# Working through a minibinder's interface with a glutamate–tRNA ligase family protein

The starting design is a 63-residue minibinder that lays its first strand along a strand of its target, a glutamate–tRNA ligase family protein from Nitrobacteraceae (possibly a single domain of it).

Target: DGLFAAGVPYALRLDMAAAIALAGELSWQELGKGPDGETGTIAARPEAWGDVIIARKETPTSYHLSVVIDDALQGITEVVRGADLFWSTSVHRLLQHLLGLPAPVYRHHALLRDAEGRKLSKSTGSTGL

Starting design: MTVVEMKARRESDDERKATVEFEDGDEVDVDIYRRGDRYEYTFDSNDPDIAEAIAEAIALLLQ

Backbone model:
Amino acid sequence: DGLFAAGVPYALRLDMAAAIALAGELSWQELGKGPDGETGTIAARPEAWGDVIIARKETPTSYHLSVVIDDALQGITEVVRGADLFWSTSVHRLLQHLLGLPAPVYRHHALLRDAEGRKLSKSTGSTGL
Amino acid sequence: MTVVEMKARRESDDERKATVEFEDGDEVDVDIYRRGDRYEYTFDSNDPDIAEAIAEAIALLLQ
Repeated sequence: DGLFAAGVPYALRLDMAAAIALAGELSWQELGKGPDGETGTIAARPEAWGDVIIARKETPTSYHLSVVIDDALQGITEVVRGADLFWSTSVHRLLQHLLGLPAPVYRHHALLRDAEGRKLSKSTGSTGL
Repeated sequence: MTVVEMKARRESDDERKATVEFEDGDEVDVDIYRRGDRYEYTFDSNDPDIAEAIAEAIALLLQ
């Protein structure tokens, strides 16, 4: 009734098994390193992600789909980002293939931090001197 | 200030246009130019923490 008539949330999900069957084996070129030192030509592992959300009512495209489309529209050829996103590249590569979009080269990196979680390249001096 | 992502479009062998995204969602556009054996880059910010973070991201990009 009224509680379910307007504003009902929804999610559109990718059928991952069908997508993998259609796409076959995929890979990306990695110039940095993954969490276990992975580099070079990396085999995508989209099956580990399941039926990922690609659209929601309140966000017409999910993060994954938005990144893939925006990168292609902007002509992005190179992406540098944190290694915590390394394996999510599997989903991005699959979406690029399914949509006929080019794949950039990726470079994932770990941030260097001291014991308090600050970047090692940052001065140890404090503004509170 | 932590960089979460840098995306670049290679315009030529000597020019890249990039966007650096920070963890708070702010973005800074950076123009990167090769000059012989060196790279020069420009961006519109006078915040030294932003400048330091951009320099680190560019060093990773240009490895």

Binder M6 and A8 pair backbone to backbone with target V80, E78 and T77. Binder E5 forms a salt bridge with target R81, binder K7 with target D71, and binder R10 and R16 with target E78. At the end of the binder's helix, L60 rests on target H109, and L61 on target E78 and V80.

All structures and binding effects here are computed, not measured in a laboratory. Substitutions are always in the binder, and each variant is built from and compared with the running best, initially the starting design.

## The charged side chains along the strands

Is the K7D/R10V/L61Q variant likely to gain or lose affinity for the target?

Result: It is likely to lose a great deal, and it has no reliable placement. Aspartate at binder position 7 would face target D71 with a like charge, valine cannot replace R10's salt bridge to target E78, and glutamine brings a polar group toward target V80. Any of these could contribute.

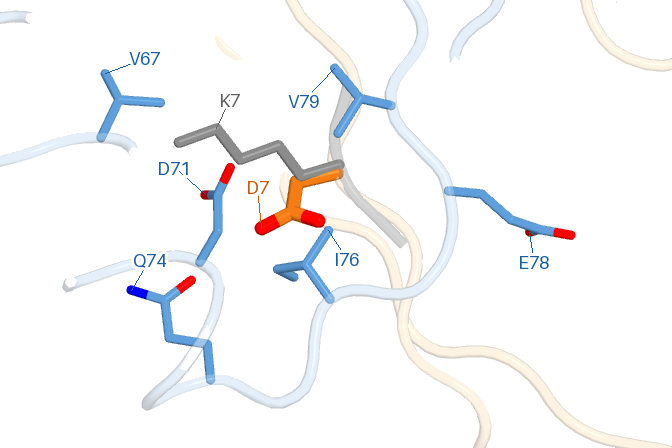
K7D laid onto the earlier design's pose near target D71, I76 and V79, with the old side chain gray, the new one orange and target residues blue. Dashes in these pictures mark polar contacts in a single prediction; only those that persist from model to model count as bonds in the text.

In what direction, if any, would R9E/R16A move predicted binding?

Result: Sharply downward, leaving the binder's position uncertain. R9, in the first strand, hydrogen-bonds to the backbone of target Q74, and R16, in the second, pairs with target E78. Removing both arginines and adding an acid probably suits this acidic patch poorly.

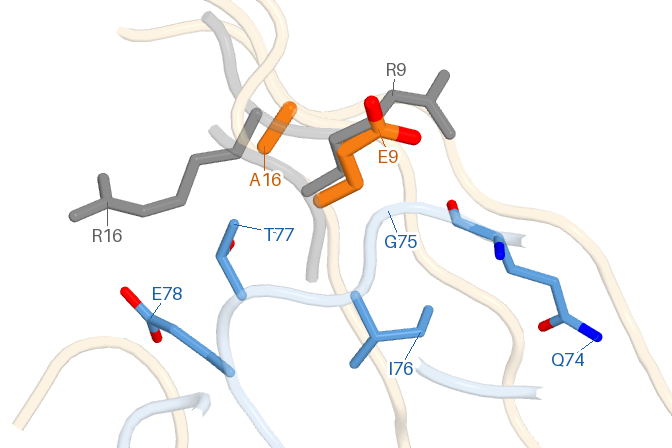
R9E/R16A with target Q74, G75, T77 and E78.

## The helix end and the strand beside it

Would the L61I variant bind better or worse than the running best?

Result: Worse, by prediction, with no dependable pose. Isoleucine is as hydrophobic as leucine but branches nearer the backbone, so it may not reach across target E78 and V80 as well.

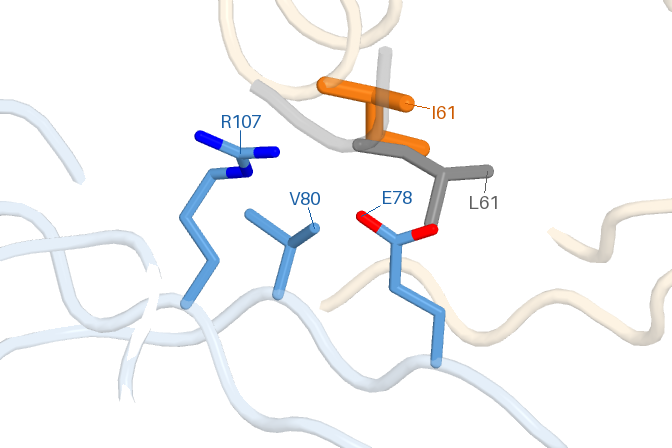
L61I with target E78, V80 and R107.

Is complex formation favoured or disfavoured by L60F?

Result: It is predicted to be disfavoured, and the docking becomes uncertain. Binder L60 sits against target H109 and makes a backbone hydrogen bond with target R107. A rigid ring may be too bulky for that spot.

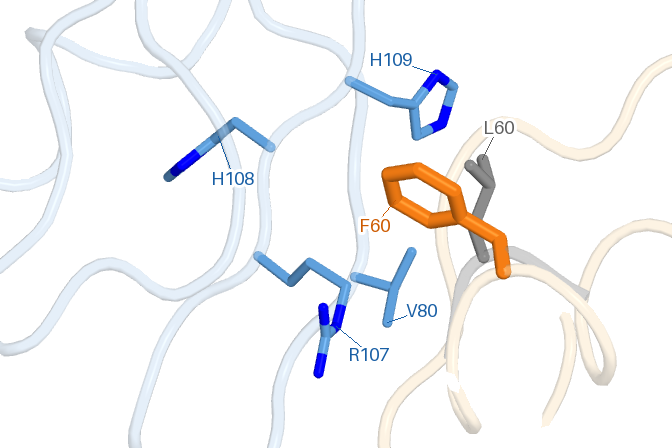
L60F with target V80, R107, H108 and H109.

Does predicted binding rise after R9Q/E56L?

Result: No, it falls, and no clear arrangement emerges. Glutamine can donate a hydrogen bond but lacks arginine's reach and charge near target Q74. E56, on the binder's helix, only brushes target K119 and S121, yet its replacement could matter too.

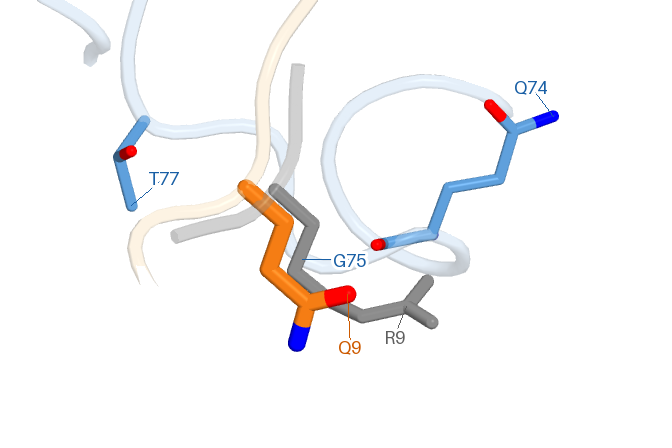
R9Q with target Q74, G75 and T77.

Should we expect V4R/L61I to gain or lose affinity?

Result: A large loss is expected, without a trustworthy pose. L61I is already unfavourable alone, and the deeper drop suggests that V4R adds harm. Binder V4 grazes target V80, R81 and G82, where a new arginine could be repelled by R81.

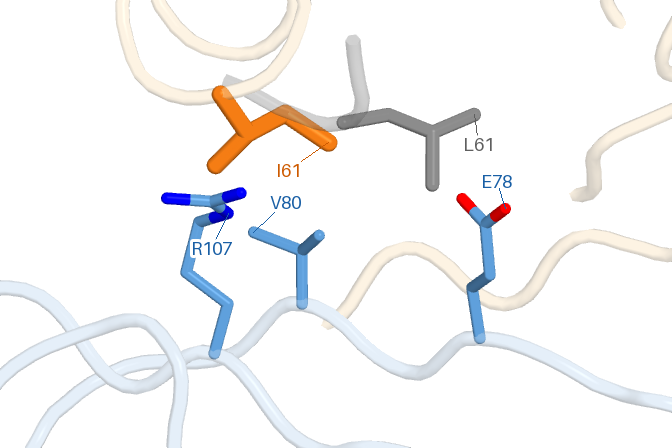
L61I with target E78, V80 and R107.

Which way, if any, would A8G/E52Y/L60M move binding?

Result: Far downward in the prediction, with the placement unresolved. Glycine keeps the backbone groups that pair with target T77 and E78, but its flexibility may loosen the strand. The helix also changes at E52, which skims target S121, and at L60 beside target H109, so the cause cannot be singled out.

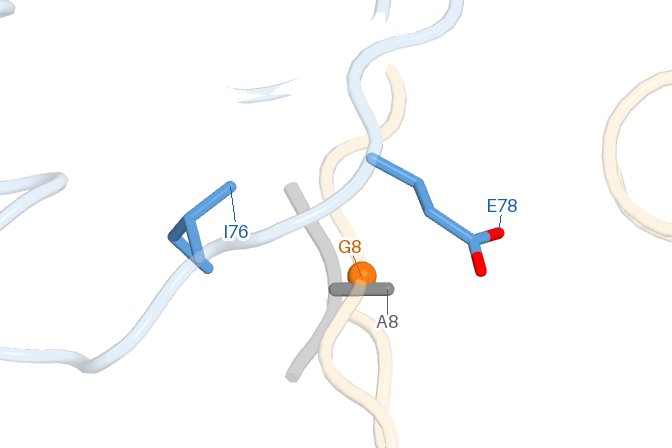
A8G with target I76 and E78.

Would K7L/E52M/L61I bind better or worse than the running best?

Result: Much worse, as modelled, and with no settled position. Leucine might still touch target I76 but cannot keep K7's salt bridge to target D71. That could explain the drop beyond L61I alone, though E52M may share in it.

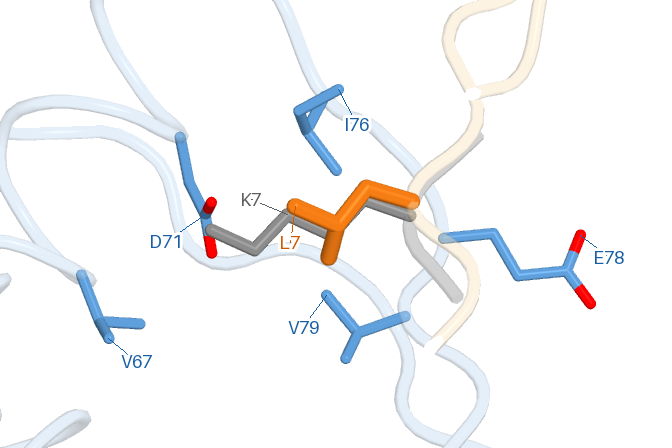
K7L with target D71, I76 and V79.

Does L60I/L62N favour or disfavour the complex?

Result: It is predicted to favour it, and this variant becomes the running best. Binder I60 keeps leucine's contacts with target R107 and H109, while position 62 has no lasting target contact before or after.

Elsewhere, binder V3, M6 and K7 gain packing against target L112, V80 and V79, respectively. The hydrogen bond from binder R9 to target Q74 goes, as does R10's salt bridge to target E78 and R16's packing there. Closer nonpolar contact may outweigh those losses, but neither substitution can be credited alone.

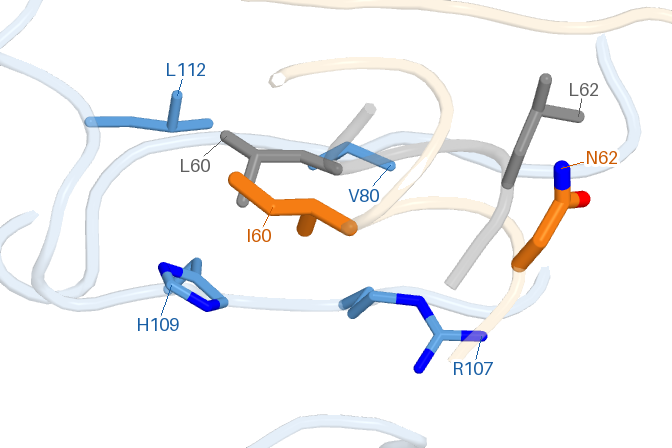
L60I/L62N with target V80, R107, H109 and L112.

## The paired strand and its neighbours

Is binding predicted to rise after M6L/R16W/I32V?

Result: No, it stays about flat, and the running best is unchanged. Binder L6 preserves methionine's backbone pairing and packing with target V80. W16 gives up the salt bridge to target E78, and position 32, in the third strand, stays off the interface.

As the binder shifts, R9 regains its bond to target Q74, but K7 loses its packing against target D71, and L61 loses contact with target E78 and its backbone bond to target R107. These changes may roughly cancel.

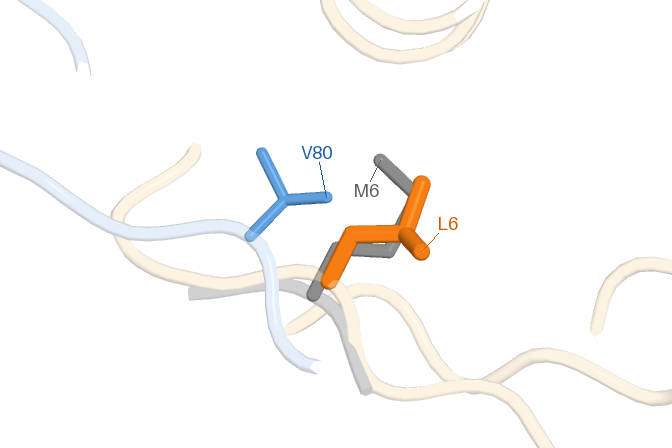
M6L beside target V80, with the old binder laid onto the new pose.

Is M6L/R16W/E56T likely to gain or lose affinity?

Result: It is likely to gain, and all three substitutions are carried forward. The binder shifts with much the same trades as in the previous variant, but now I60 also packs against target L112, and L61 against target R107. Binder W16 only grazes target T77.

The two variants differ only in having E56T or I32V, so the advantage comes from adding the former, omitting the latter, or both. Neither position holds a target contact, which suggests an indirect effect.

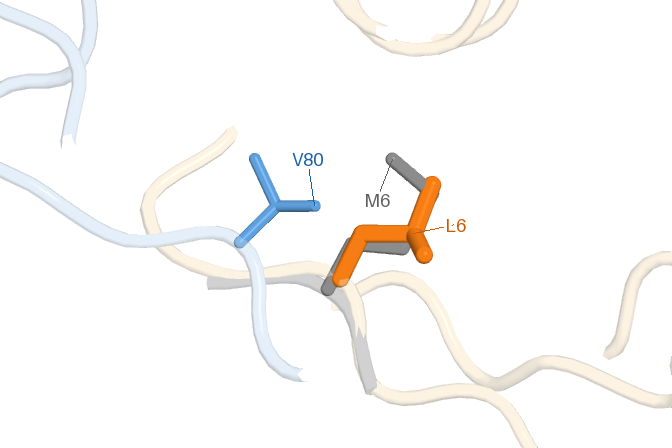
M6L beside target V80.

Where would L6A/R9F/I60L move predicted binding?

Result: Steeply downward, with no credible docking. Alanine offers less surface to target V80, and phenylalanine's side chain cannot hydrogen-bond to target Q74. Restoring leucine at binder position 60 may also disturb the fit against target H109 and L112.

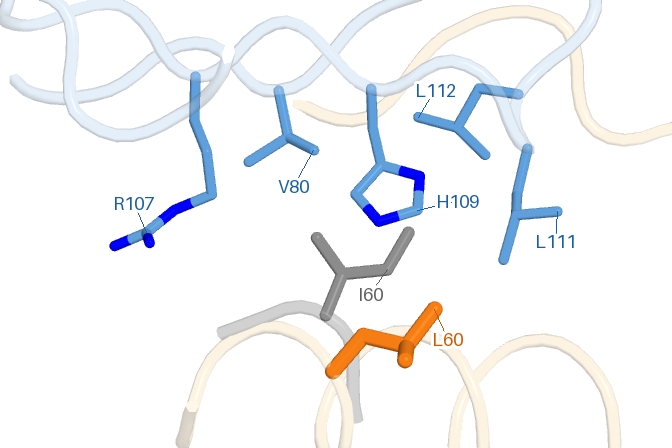
I60L laid onto the earlier design's pose, with target H109, L111 and L112.

Would K7Y/A8L/W16T bind better or worse than the running best?

Result: It is predicted to bind far worse, and its position is uncertain. Tyrosine removes the salt bridge to target D71, leucine may crowd the pairing with target T77 and E78, and threonine replaces a tryptophan that hardly meets the target. The loss fits the other K7 variants, although none changes that lysine alone.

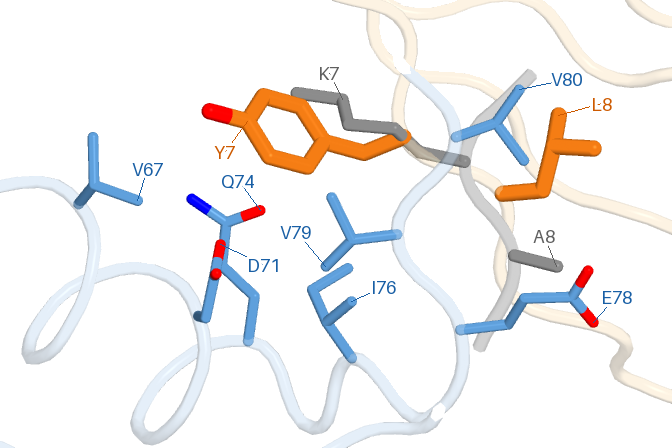
K7Y/A8L with target D71, I76, E78 and V79.

## The loops and the edges of the interface

Is complex formation favoured or disfavoured by D24N?

Result: Strongly disfavoured, according to the prediction. D24 lies in a binder loop without a persistent target contact, and N24 just brushes target E116. The binder moves, bringing M1 against target A115 and E116, and T2 against target R113. These added contacts do not explain the loss.

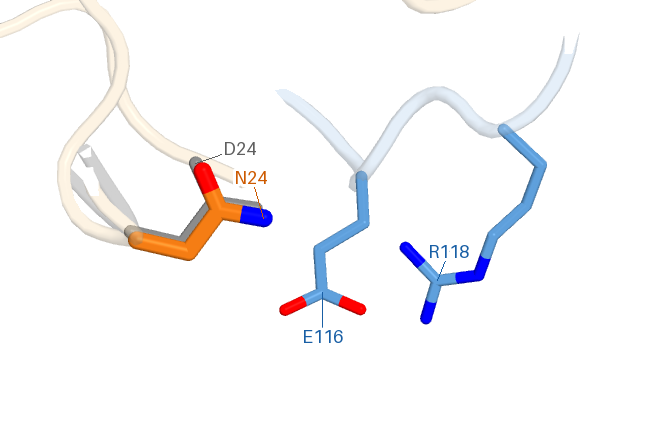
D24N with target E116 and R118, the old binder laid onto the new pose.

Does computed binding rise after L61F?

Result: Yes, it rises, and F61 joins the running best. Where binder L61 leans only on target R107, phenylalanine covers target E78 and V80 and restores the backbone bond to R107. Its broad ring plausibly spans a surface that isoleucine and glutamine fit poorly. The binder also resettles, with T2 touching target R113 and E23 forming a salt bridge to it.

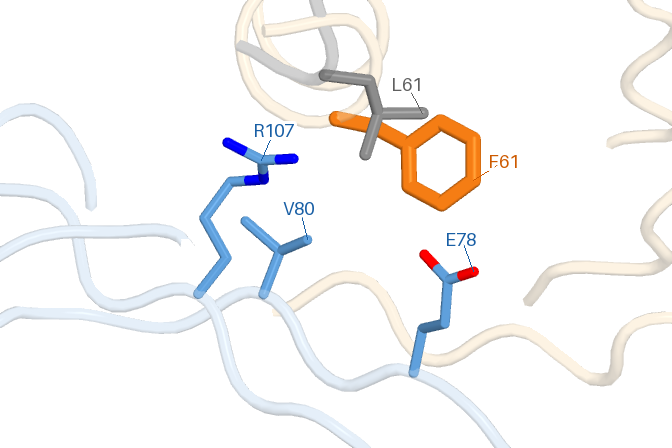
L61F with target E78, V80 and R107.

Is V4D likely to gain or lose affinity?

Result: It is likely to lose affinity and is not kept. Binder V4 now nestles against target R113 and A115, and aspartate exchanges that packing for a salt bridge to R113. The binder shifts, and its T2 and E23 leave R113 for target K119. The new salt bridge apparently does not repay the contacts it displaces.

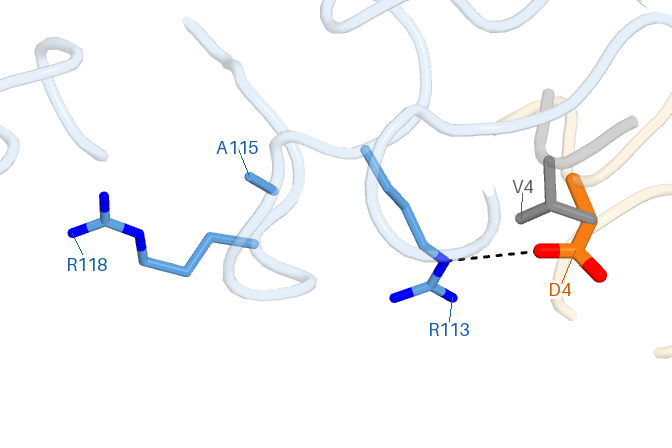
V4D with target R113, A115 and R118.

In what direction, if any, would D13R move binding?

Result: In neither direction; predicted binding stays about the same, and the running best stands. Although the binder moves, neither side chain at this loop position holds on to the target, which probably explains why reversing the charge matters little.

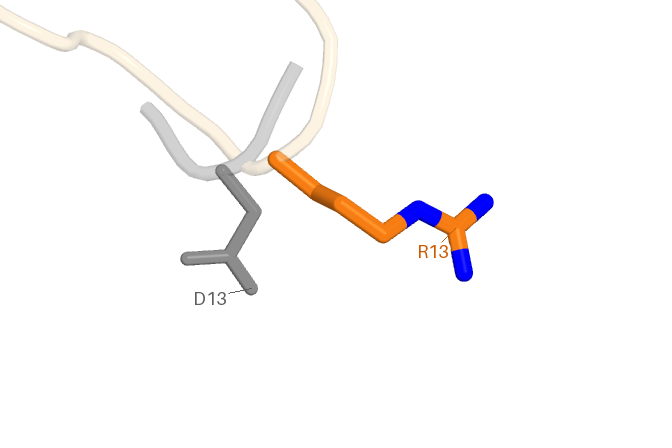
D13R, with no target residue close enough to be drawn.

## The whole interface

The overall best design carries M6L/R16W/E56T/L60I/L61F/L62N. It is predicted to bind far better than the start, with a confidently modelled interface.

Final design: MTVVELKARRESDDEWKATVEFEDGDEVDVDIYRRGDRYEYTFDSNDPDIAEAIATAIAIFNQ

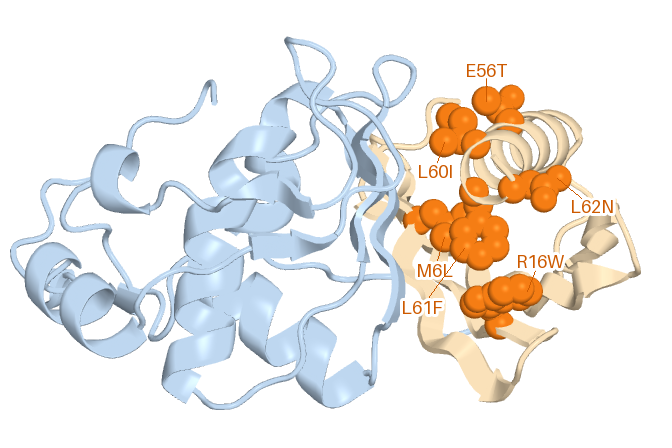
The whole final complex, with the target pale blue, the binder pale orange and the side chains that differ from the start as orange spheres.

The predictions favour a binder strand paired with target T77, E78 and V80, with leucine or methionine at position 6 and alanine at 8. Beside these, they favour K7 for target D71, R9 for the backbone of target Q74, and R10 against target T77. Much of this support comes from combined substitutions, so individual requirements remain uncertain. The starting salt bridges to target E78 appear dispensable.

At the helix end, they favour isoleucine at 60 against target H109, L111 and L112, and phenylalanine at 61 over target E78 and V80. Near target R113, they favour a small nonpolar residue at binder position 4, with E23 supplying the salt bridge. They argue against a charge at 4, a ring at 60, isoleucine at 61, and asparagine in place of D24, even though that aspartate has no lasting contact with the target.